# Side-chain substitutions in a minibinder for an EthD domain protein

A glutamate flanked by a valine and an isoleucine marked the site studied here, placing negative charge beside a hydrophobic patch. This largely helical surface belonged to the target, a bacterial EthD domain-containing protein.

Target sequence: MIKLVYCLTKRYDIDHDSFYRYWLEEHGPLVNSVAEAIGASRYVQSHTILPELNELMIESRGLQAPYDGVTEVWWETISALEQGMSSAAGVEAQEKLIEDEARFIDFSRSRVFMTEEHEIFS

Starting 81-residue minibinder: GKTVEELKQEFAEAAFELMEKNVEIAENSKDPRDHVFAAMSGLGLYVAFRKIIDSPEELKEFTALYNKLIEAIKKLEAAQQ

Modelled complex:
């Protein structure tokens, strides 16, 4: 399993509730509609909560500010990822996703990277 | 130093060159990894170009080149079926 992790920071000009509503109710369904085109097998949104607890954890470790949320996307194999990213349908899907993300995500303060999971406990 | 417009023009020239390379790779390479990089690089250049360049003529020309990349990808897909 290959997993994309996308750490999101909301646009400054969008209020808190509007960011999470758009992400869940508008962007999420768009991702679902193109999941097959990009070859994705799972998609999960993690919305940042408990800001006061976060502040304590950040302060005790000297960390940077938290992201507003995390998107995770899975592919069964590297081949599924490569096929999804390089197909005409997958390129079109990615274009639509990038355009929609720009509506609510601050790209300059967000990060994306590919990962491989190693389960320690569950 | 350089003005904003001079930097935009340097970006545009580099972007045209890189997109032409992406098309050439998609048309001629037999390495599947090259195809992935050409597709993703081409998309990234196209998105960046539309954000940076506001000339309608350059946008039209670059879009035509990007569409050529997409057609090369479609030919690869058809050949694999």
């Amino acid at each position: 399993m290959i997993k994309l992790v996308y750490c999101l920071t909301k646009r400054y000009d969008i209020d808190h509730d509007s960011f999470y509503r758009y992400w869940l109710e508008e962007h999420g369904p768009l991702v679902n509609s193109v999941a097959e085109a990009i070859g994705a097998s799972r998609y999960v949104q993690s919305h940042t909560i408990l800001p006061e607890l976060n502040e304590l954890m950040i302060e005790s470790r000297g960390l940077q500010a938290p992201y507003d949320g995390v998107t995770e996307v899975w592919w069964e194999t590297i081949s599924a990822l490569e096929q999804g990213m390089s197909s005409a349908a997958g390129v079109e899907a990615q274009e639509k996703l990038i355009e929609d993300e720009a509506r609510f995500i601050d790209f300059s303060r967000s990060r994306v990277f590919m990962t491989e999971e190693h389960e320690i406990f569950s | 130093g350089k003005t904003v417009e001079e930097l935009k023009q340097e970006f545009a020239e580099a972007a045209f060159e890189l997109m032409e390379k992406n098309v050439e790779i998609a048309e001629n390479s037999k390495d599947p990894r090259d195809h992935v990089f050409a597709a993703m690089s081409g998309l990234g250049l196209y998105v960046a170009f539309r954000k940076i360049i506001d000339s309608p003529e350059e946008l039209k020309e670059f879009t035509a080149l990007y569409n050529k990349l997409i057609e090369a990808i479609k030919k690869l897909e058809a050949a694999q079926q």

All structures and binding effects described here were predicted by computation, not measured.

In the starting design, the binder's second helix laid Val36, Ala39, Met40, Leu43, Tyr46 and Val47 along the target, while its Arg50 paired with that glutamate, Glu95, and with target Glu99. The third helix covered target Ser87, Ala88 and Val91. Each variant carried substitutions in the binder and was compared with the working design, the best one up to that point.

## 1. Lys51Arg

Lys51Arg left predicted binding about the same and was not kept. Lys51, on the second helix, only grazed target Phe107, and arginine found no lasting partner, suggesting a peripheral position.

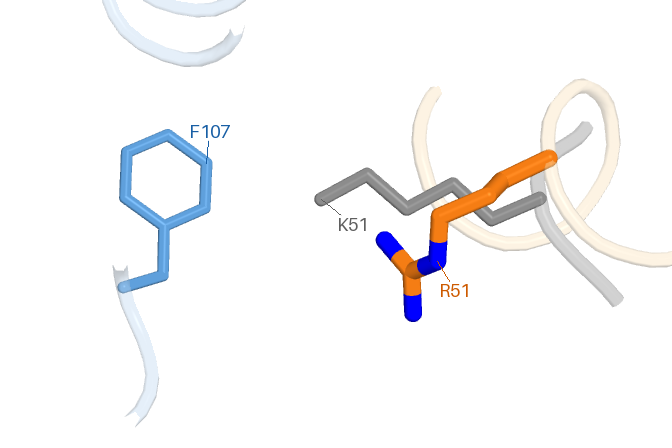
Lys51Arg near target Phe107, with the old side chain gray, the new one orange and the target residue blue. In every panel, a dashed line is a polar contact in that particular model; the text counts only contacts that most of the models share.

## 2. Glu77Arg

Glu77Arg was predicted to bind far worse. From the third helix, Glu77 had rested against target Ser87 and hydrogen-bonded to the Ala88 backbone; the variant could not be placed reliably. A carboxylate can accept a hydrogen bond from a backbone amide, whereas arginine's side chain cannot, which may explain the loss.

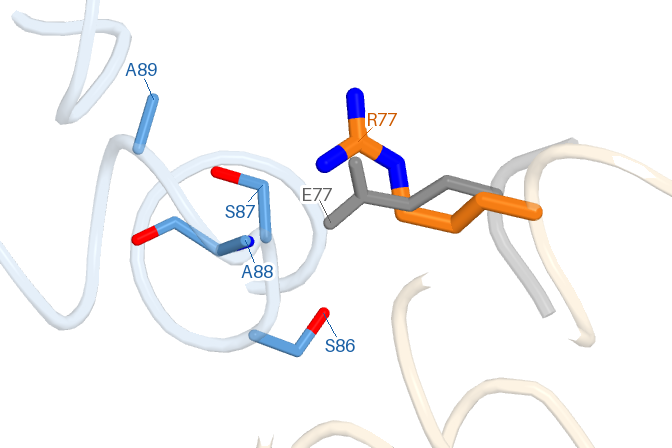
Glu77Arg overlaid on the earlier pose, near target Ser87 and Ala88.

## 3. Leu43Lys and Glu77Tyr

Together, Leu43Lys and Glu77Tyr made a far poorer predicted binder, with no dependable binding mode. Leu43 had touched target Val91, Gln94, Glu95 and Ile98. Burying a charge there could have been costly, but so could losing Glu77's hydrogen bond.

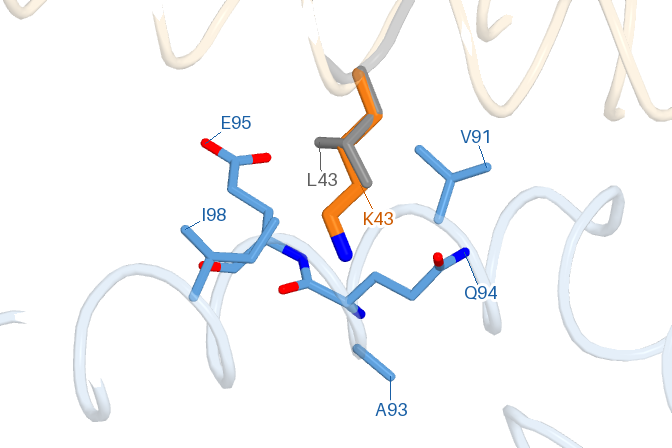
Leu43Lys on the earlier pose, among target Val91, Gln94, Glu95 and Ile98.

## 4. Arg50Tyr and Lys74Trp

Arg50Tyr with Lys74Trp came out far behind in the prediction, its placement uncertain. Tyrosine could not replace Arg50's salt bridges to target Glu95 and Glu99, and tryptophan added bulk where Lys74 had met target Ala88. Either might have been responsible.

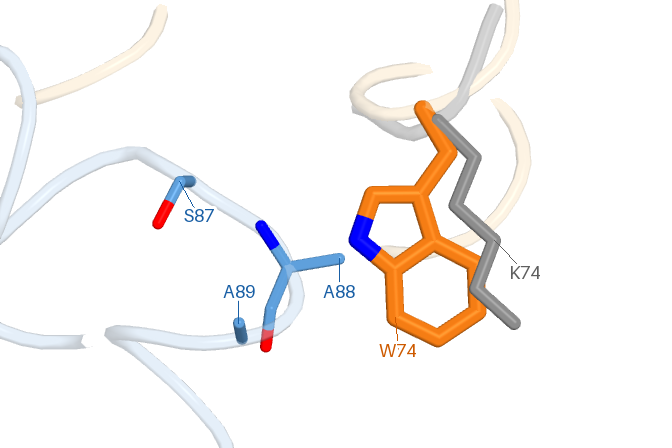
Lys74Trp on the earlier pose, beside target Ser87, Ala88 and Ala89.

## 5. Tyr66Ser and Ile73Thr

Tyr66Ser plus Ile73Thr, both on the third helix, was predicted to destabilize the complex greatly. Tyr66 had only brushed target Val91 and Glu95, while Ile73 had sat against Ser87 and Ala88. No clear arrangement emerged, perhaps because the smaller polar side chains gave up nonpolar packing.

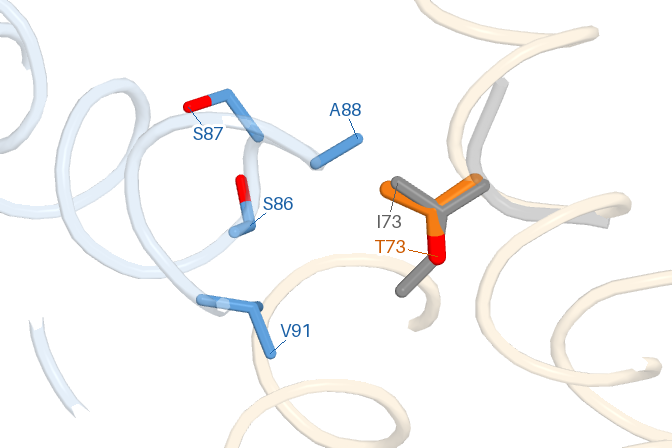
Ile73Thr on the earlier pose, near target Ser87 and Ala88.

## 6. Lys51Arg and Tyr66Arg

The variant combining Lys51Arg and Tyr66Arg was predicted to bind better and became the working design. Arg66 replaced tyrosine's glancing contacts with a salt bridge to target Glu95, while binder Arg50 released Glu95 and kept Glu99. Each glutamate now had its own arginine. Since Lys51Arg had been neutral alone and again made no steady contact, the gain probably came from position 66.

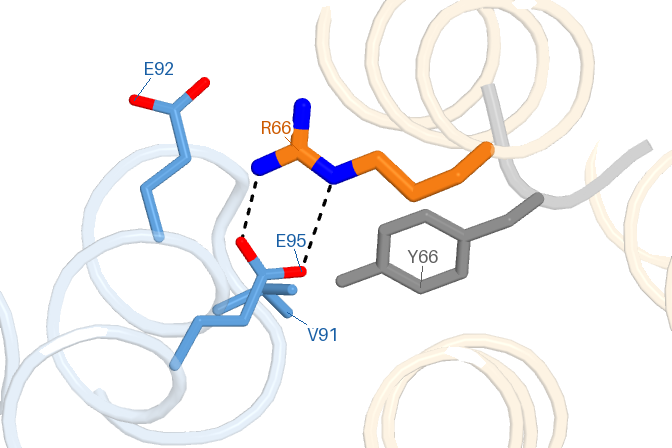
Tyr66Arg with target Val91, Glu92 and Glu95.

## 7. Arg66Asn and Glu77Pro

Arg66Asn with Glu77Pro was predicted to bind much worse, and its orientation was unresolved. The side chains bonding to target Glu95 and the Ala88 backbone were both gone, and proline may also have distorted the third helix.

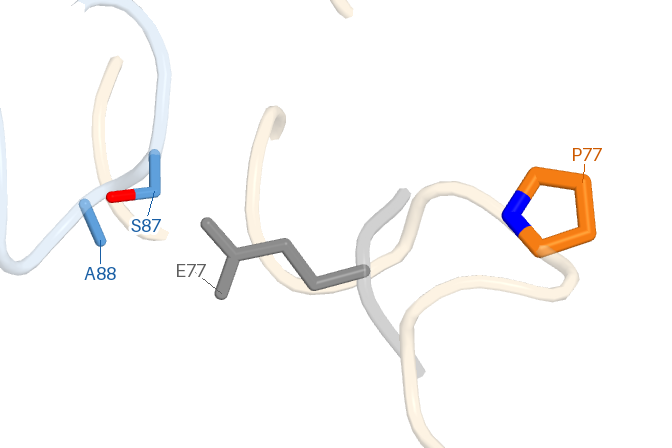
Glu77Pro on the earlier pose, beside target Ser87 and Ala88.

## 8. Ala39Lys and Arg50Met

Ala39Lys and Arg50Met gave a much poorer predicted binder that lacked a reliable fit. Lysine may have been too long for the spot where Ala39 met target Ser86, and uncharged methionine could not keep the salt bridge to target Glu99.

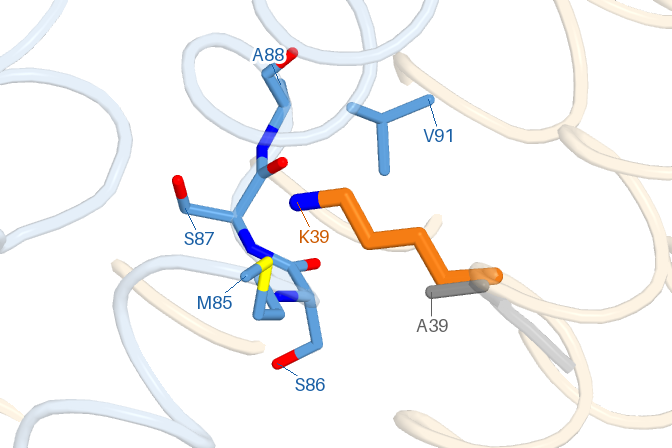
Ala39Lys on the earlier pose, near target Met85, Ser86 and Val91.

## 9. Val36Ser and Leu43His

With Val36Ser and Leu43His, the design fell far behind in the prediction and had no settled position. Val36 had contacted target Ser86, and Leu43 the patch around Val91 and Ile98. Both replacements were more polar, and histidine's rigid ring may have fitted poorly, but their effects could not be separated.

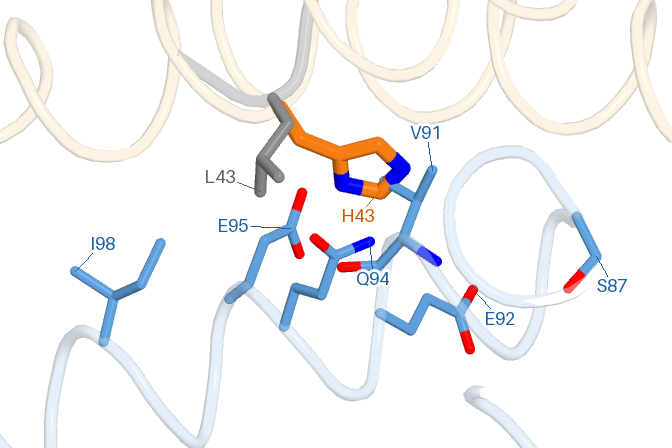
Leu43His on the earlier pose, among target Val91, Gln94, Glu95 and Ile98.

## 10. Arg66Pro

Arg66Pro alone was predicted to destabilize the complex severely, leaving its geometry uncertain. Proline removed the salt bridge to target Glu95. The starting design had docked without an arginine here, so disruption of the helix probably contributed too.

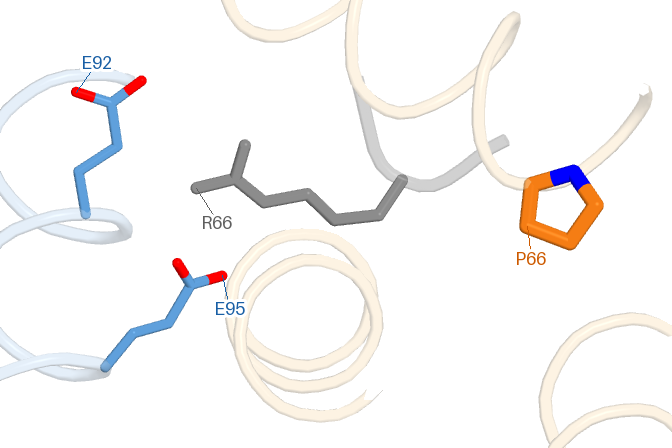
Arg66Pro on the earlier pose, near target Glu92 and Glu95.

## 11. Ile73Tyr

Ile73Tyr was a far poorer predicted binder. Whereas isoleucine had lain against target Ser87 and Ala88, tyrosine met Ser86 and Ala88. The binder shifted, and its Leu43 lost contact with target Val91, suggesting that the ring was too large for the original arrangement.

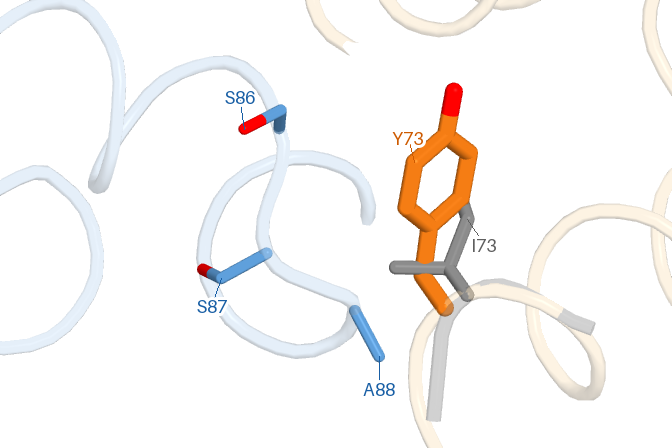
Ile73Tyr with target Ser86, Ser87 and Ala88.

## 12. Ala39Gly and Arg51Leu

Ala39Gly paired with Arg51Leu was predicted to bind far worse, with no trustworthy docking. Glycine removed the methyl group touching target Ser86 and may have loosened the second helix. Arg51 had no steady target partner, so contacts could not explain any contribution from leucine.

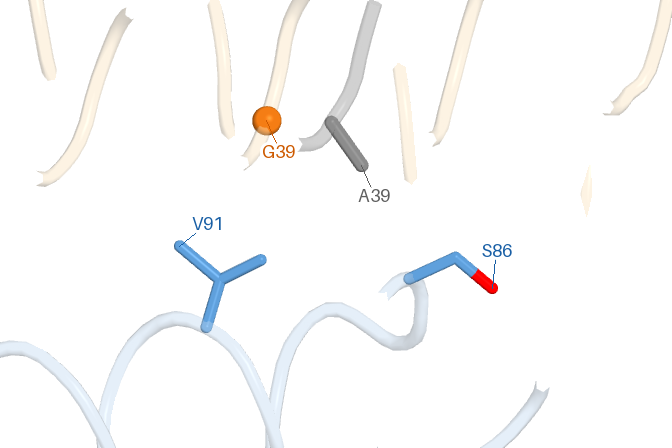
Ala39Gly with target Ser86 and Val91.

## 13. Arg50Glu and Glu77Lys

The charge reversals Arg50Glu and Glu77Lys came out far behind in the prediction, without a well-defined complex. Glu50 would likely repel target Glu99, and lysine's side chain could not accept a hydrogen bond from the target's Ala88 backbone.

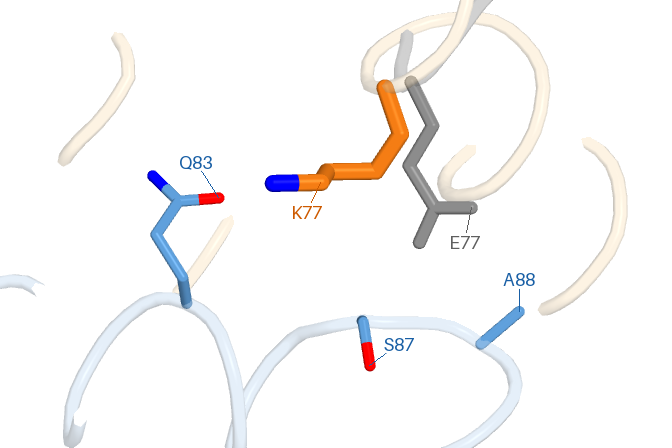
Glu77Lys on the earlier pose, near target Gln83, Ser87 and Ala88.

## 14. Arg50Met and Ile73Ala

Combining Arg50Met and Ile73Ala was predicted to destabilize the complex greatly, and no convincing fit remained. The pair removed the charge facing target Glu99 and most of the side chain covering Ser87 and Ala88. Either loss could have mattered.

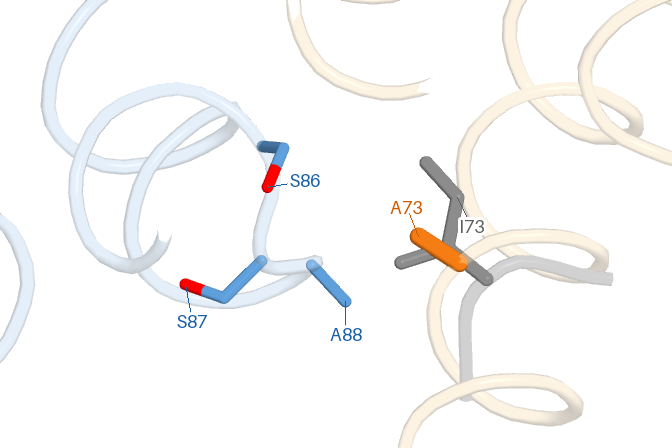
Ile73Ala with target Ser86, Ser87 and Ala88.

## 15. Arg66Lys and Ile73Val

Arg66Lys with Ile73Val made a much poorer predicted binder that could not be positioned with confidence. Lysine kept the charge facing target Glu95 but lacked arginine's reach and forked hydrogen-bonding group. Valine offered Ser87 and Ala88 one carbon fewer than isoleucine. Exact shape therefore seemed to matter for at least one position.

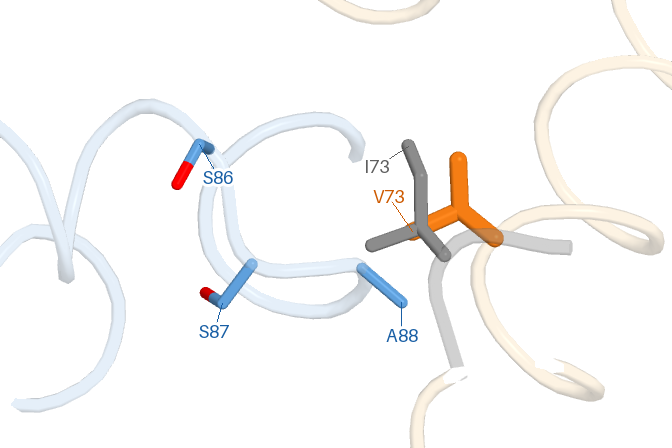
Ile73Val with target Ser86, Ser87 and Ala88.

## 16. Tyr46Arg

Tyr46Arg was predicted to bind worse. Arginine retained tyrosine's contact with target Glu95 and added a salt bridge to it, so the contacts alone did not explain the decline. With binder Arg66 already serving that glutamate, another positive charge may have been worth less than the aromatic ring.

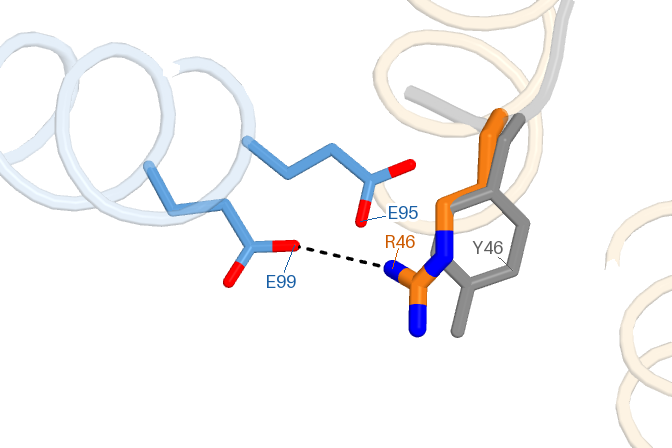
Tyr46Arg with target Glu95 and Glu99.

## 17. Ala26Phe and Arg51Lys

Ala26Phe with Arg51Lys came out ahead in the prediction, and both were carried forward. On the first helix, Phe26 lightly touched target Ser86, where alanine had made no steady contact. Position 51 remained unengaged, while binder Val36 lost target Ser86 and binder Leu43 lost Val91. Phenylalanine was the likelier contributor, because Arg51Lys undid a previously neutral substitution, but the contacts offered little explanation for the gain.

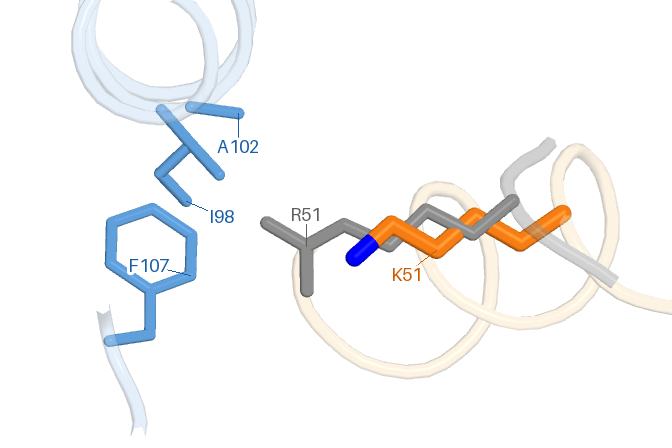
Arg51Lys with target Ile98, Ala102 and Phe107.

## 18. Leu43Ala

Leu43Ala was predicted to bind far better and entered the working design. Leucine had contacted target Gln94, Glu95 and Ile98; alanine kept only Gln94. However, binder Phe26 now settled against target Ser86, and binder Val47 gained contacts with Glu95 and Glu99. Leucine may have acted as a wedge, whose removal let neighboring side chains seat more closely. That reading also fitted the variants with bulky lysine or histidine here, although each carried a second substitution.

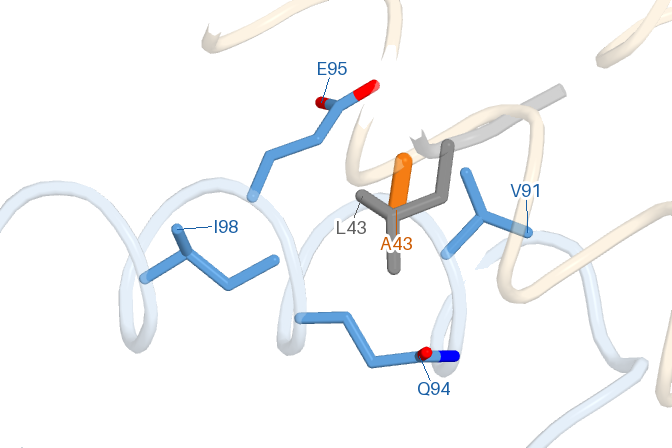
Leu43Ala with target Val91, Gln94, Glu95 and Ile98.

## 19. His35Asn and Ala39Gly

His35Asn and Ala39Gly came out about level in the prediction and were not adopted. On the second helix, either residue at 35 only skimmed target Ser86. Gly39 traded alanine's Ser86 contact for faint ones with Met85 and Val91, while binder Arg66 gained a salt bridge to target Glu92, possibly compensating. Glycine was thus tolerated here, so the result in variant 12 apparently depended on its partner substitution or the surrounding sequence.

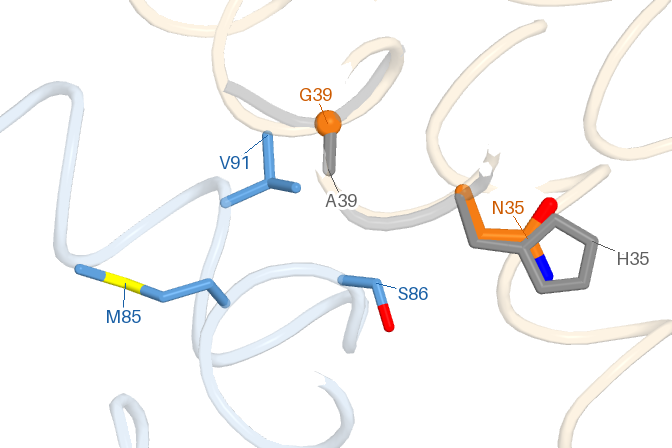
Ala39Gly and His35Asn with target Met85, Ser86 and Val91.

## The final design and what the target wants

Variant 18 was the best overall, a far better predicted binder than the start, from which it differed by Ala26Phe, Leu43Ala and Tyr66Arg. Its interface was modelled with confidence.

Final sequence: GKTVEELKQEFAEAAFELMEKNVEIFENSKDPRDHVFAAMSGAGLYVAFRKIIDSPEELKEFTALRNKLIEAIKKLEAAQQ

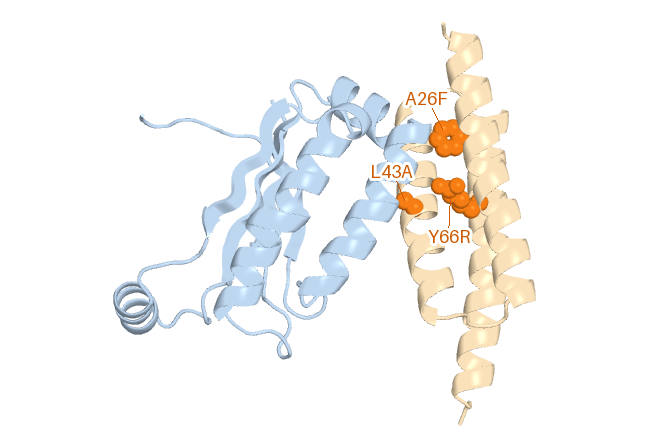
The whole final complex, with the target pale blue, the binder pale orange and side chains differing from the start as orange spheres.

The predictions favored one binder arginine for each of three target glutamates: Arg66 for Glu95, Arg50 for Glu99 and, though never varied, Arg33 for Glu82. In the middle of the interface they favored a small Ala43 against target Gln94, with binder Met40 on Met85, Ile70 on Val91, aromatic Tyr46 on Glu95 and Val47 around Ile98. Along target Ser86 to Ala88, the preferred binder offered Phe26, a small residue at 39, isoleucine at 73 and Glu77 to hydrogen-bond with the backbone.

Single substitutions argued against arginine at 46 or 77, proline at 66, tyrosine at 73 and the bulk of leucine at 43. Less directly, the predictions for paired substitutions disfavored removing the positive charge at 50, enlarging residue 39 or shrinking Ile73.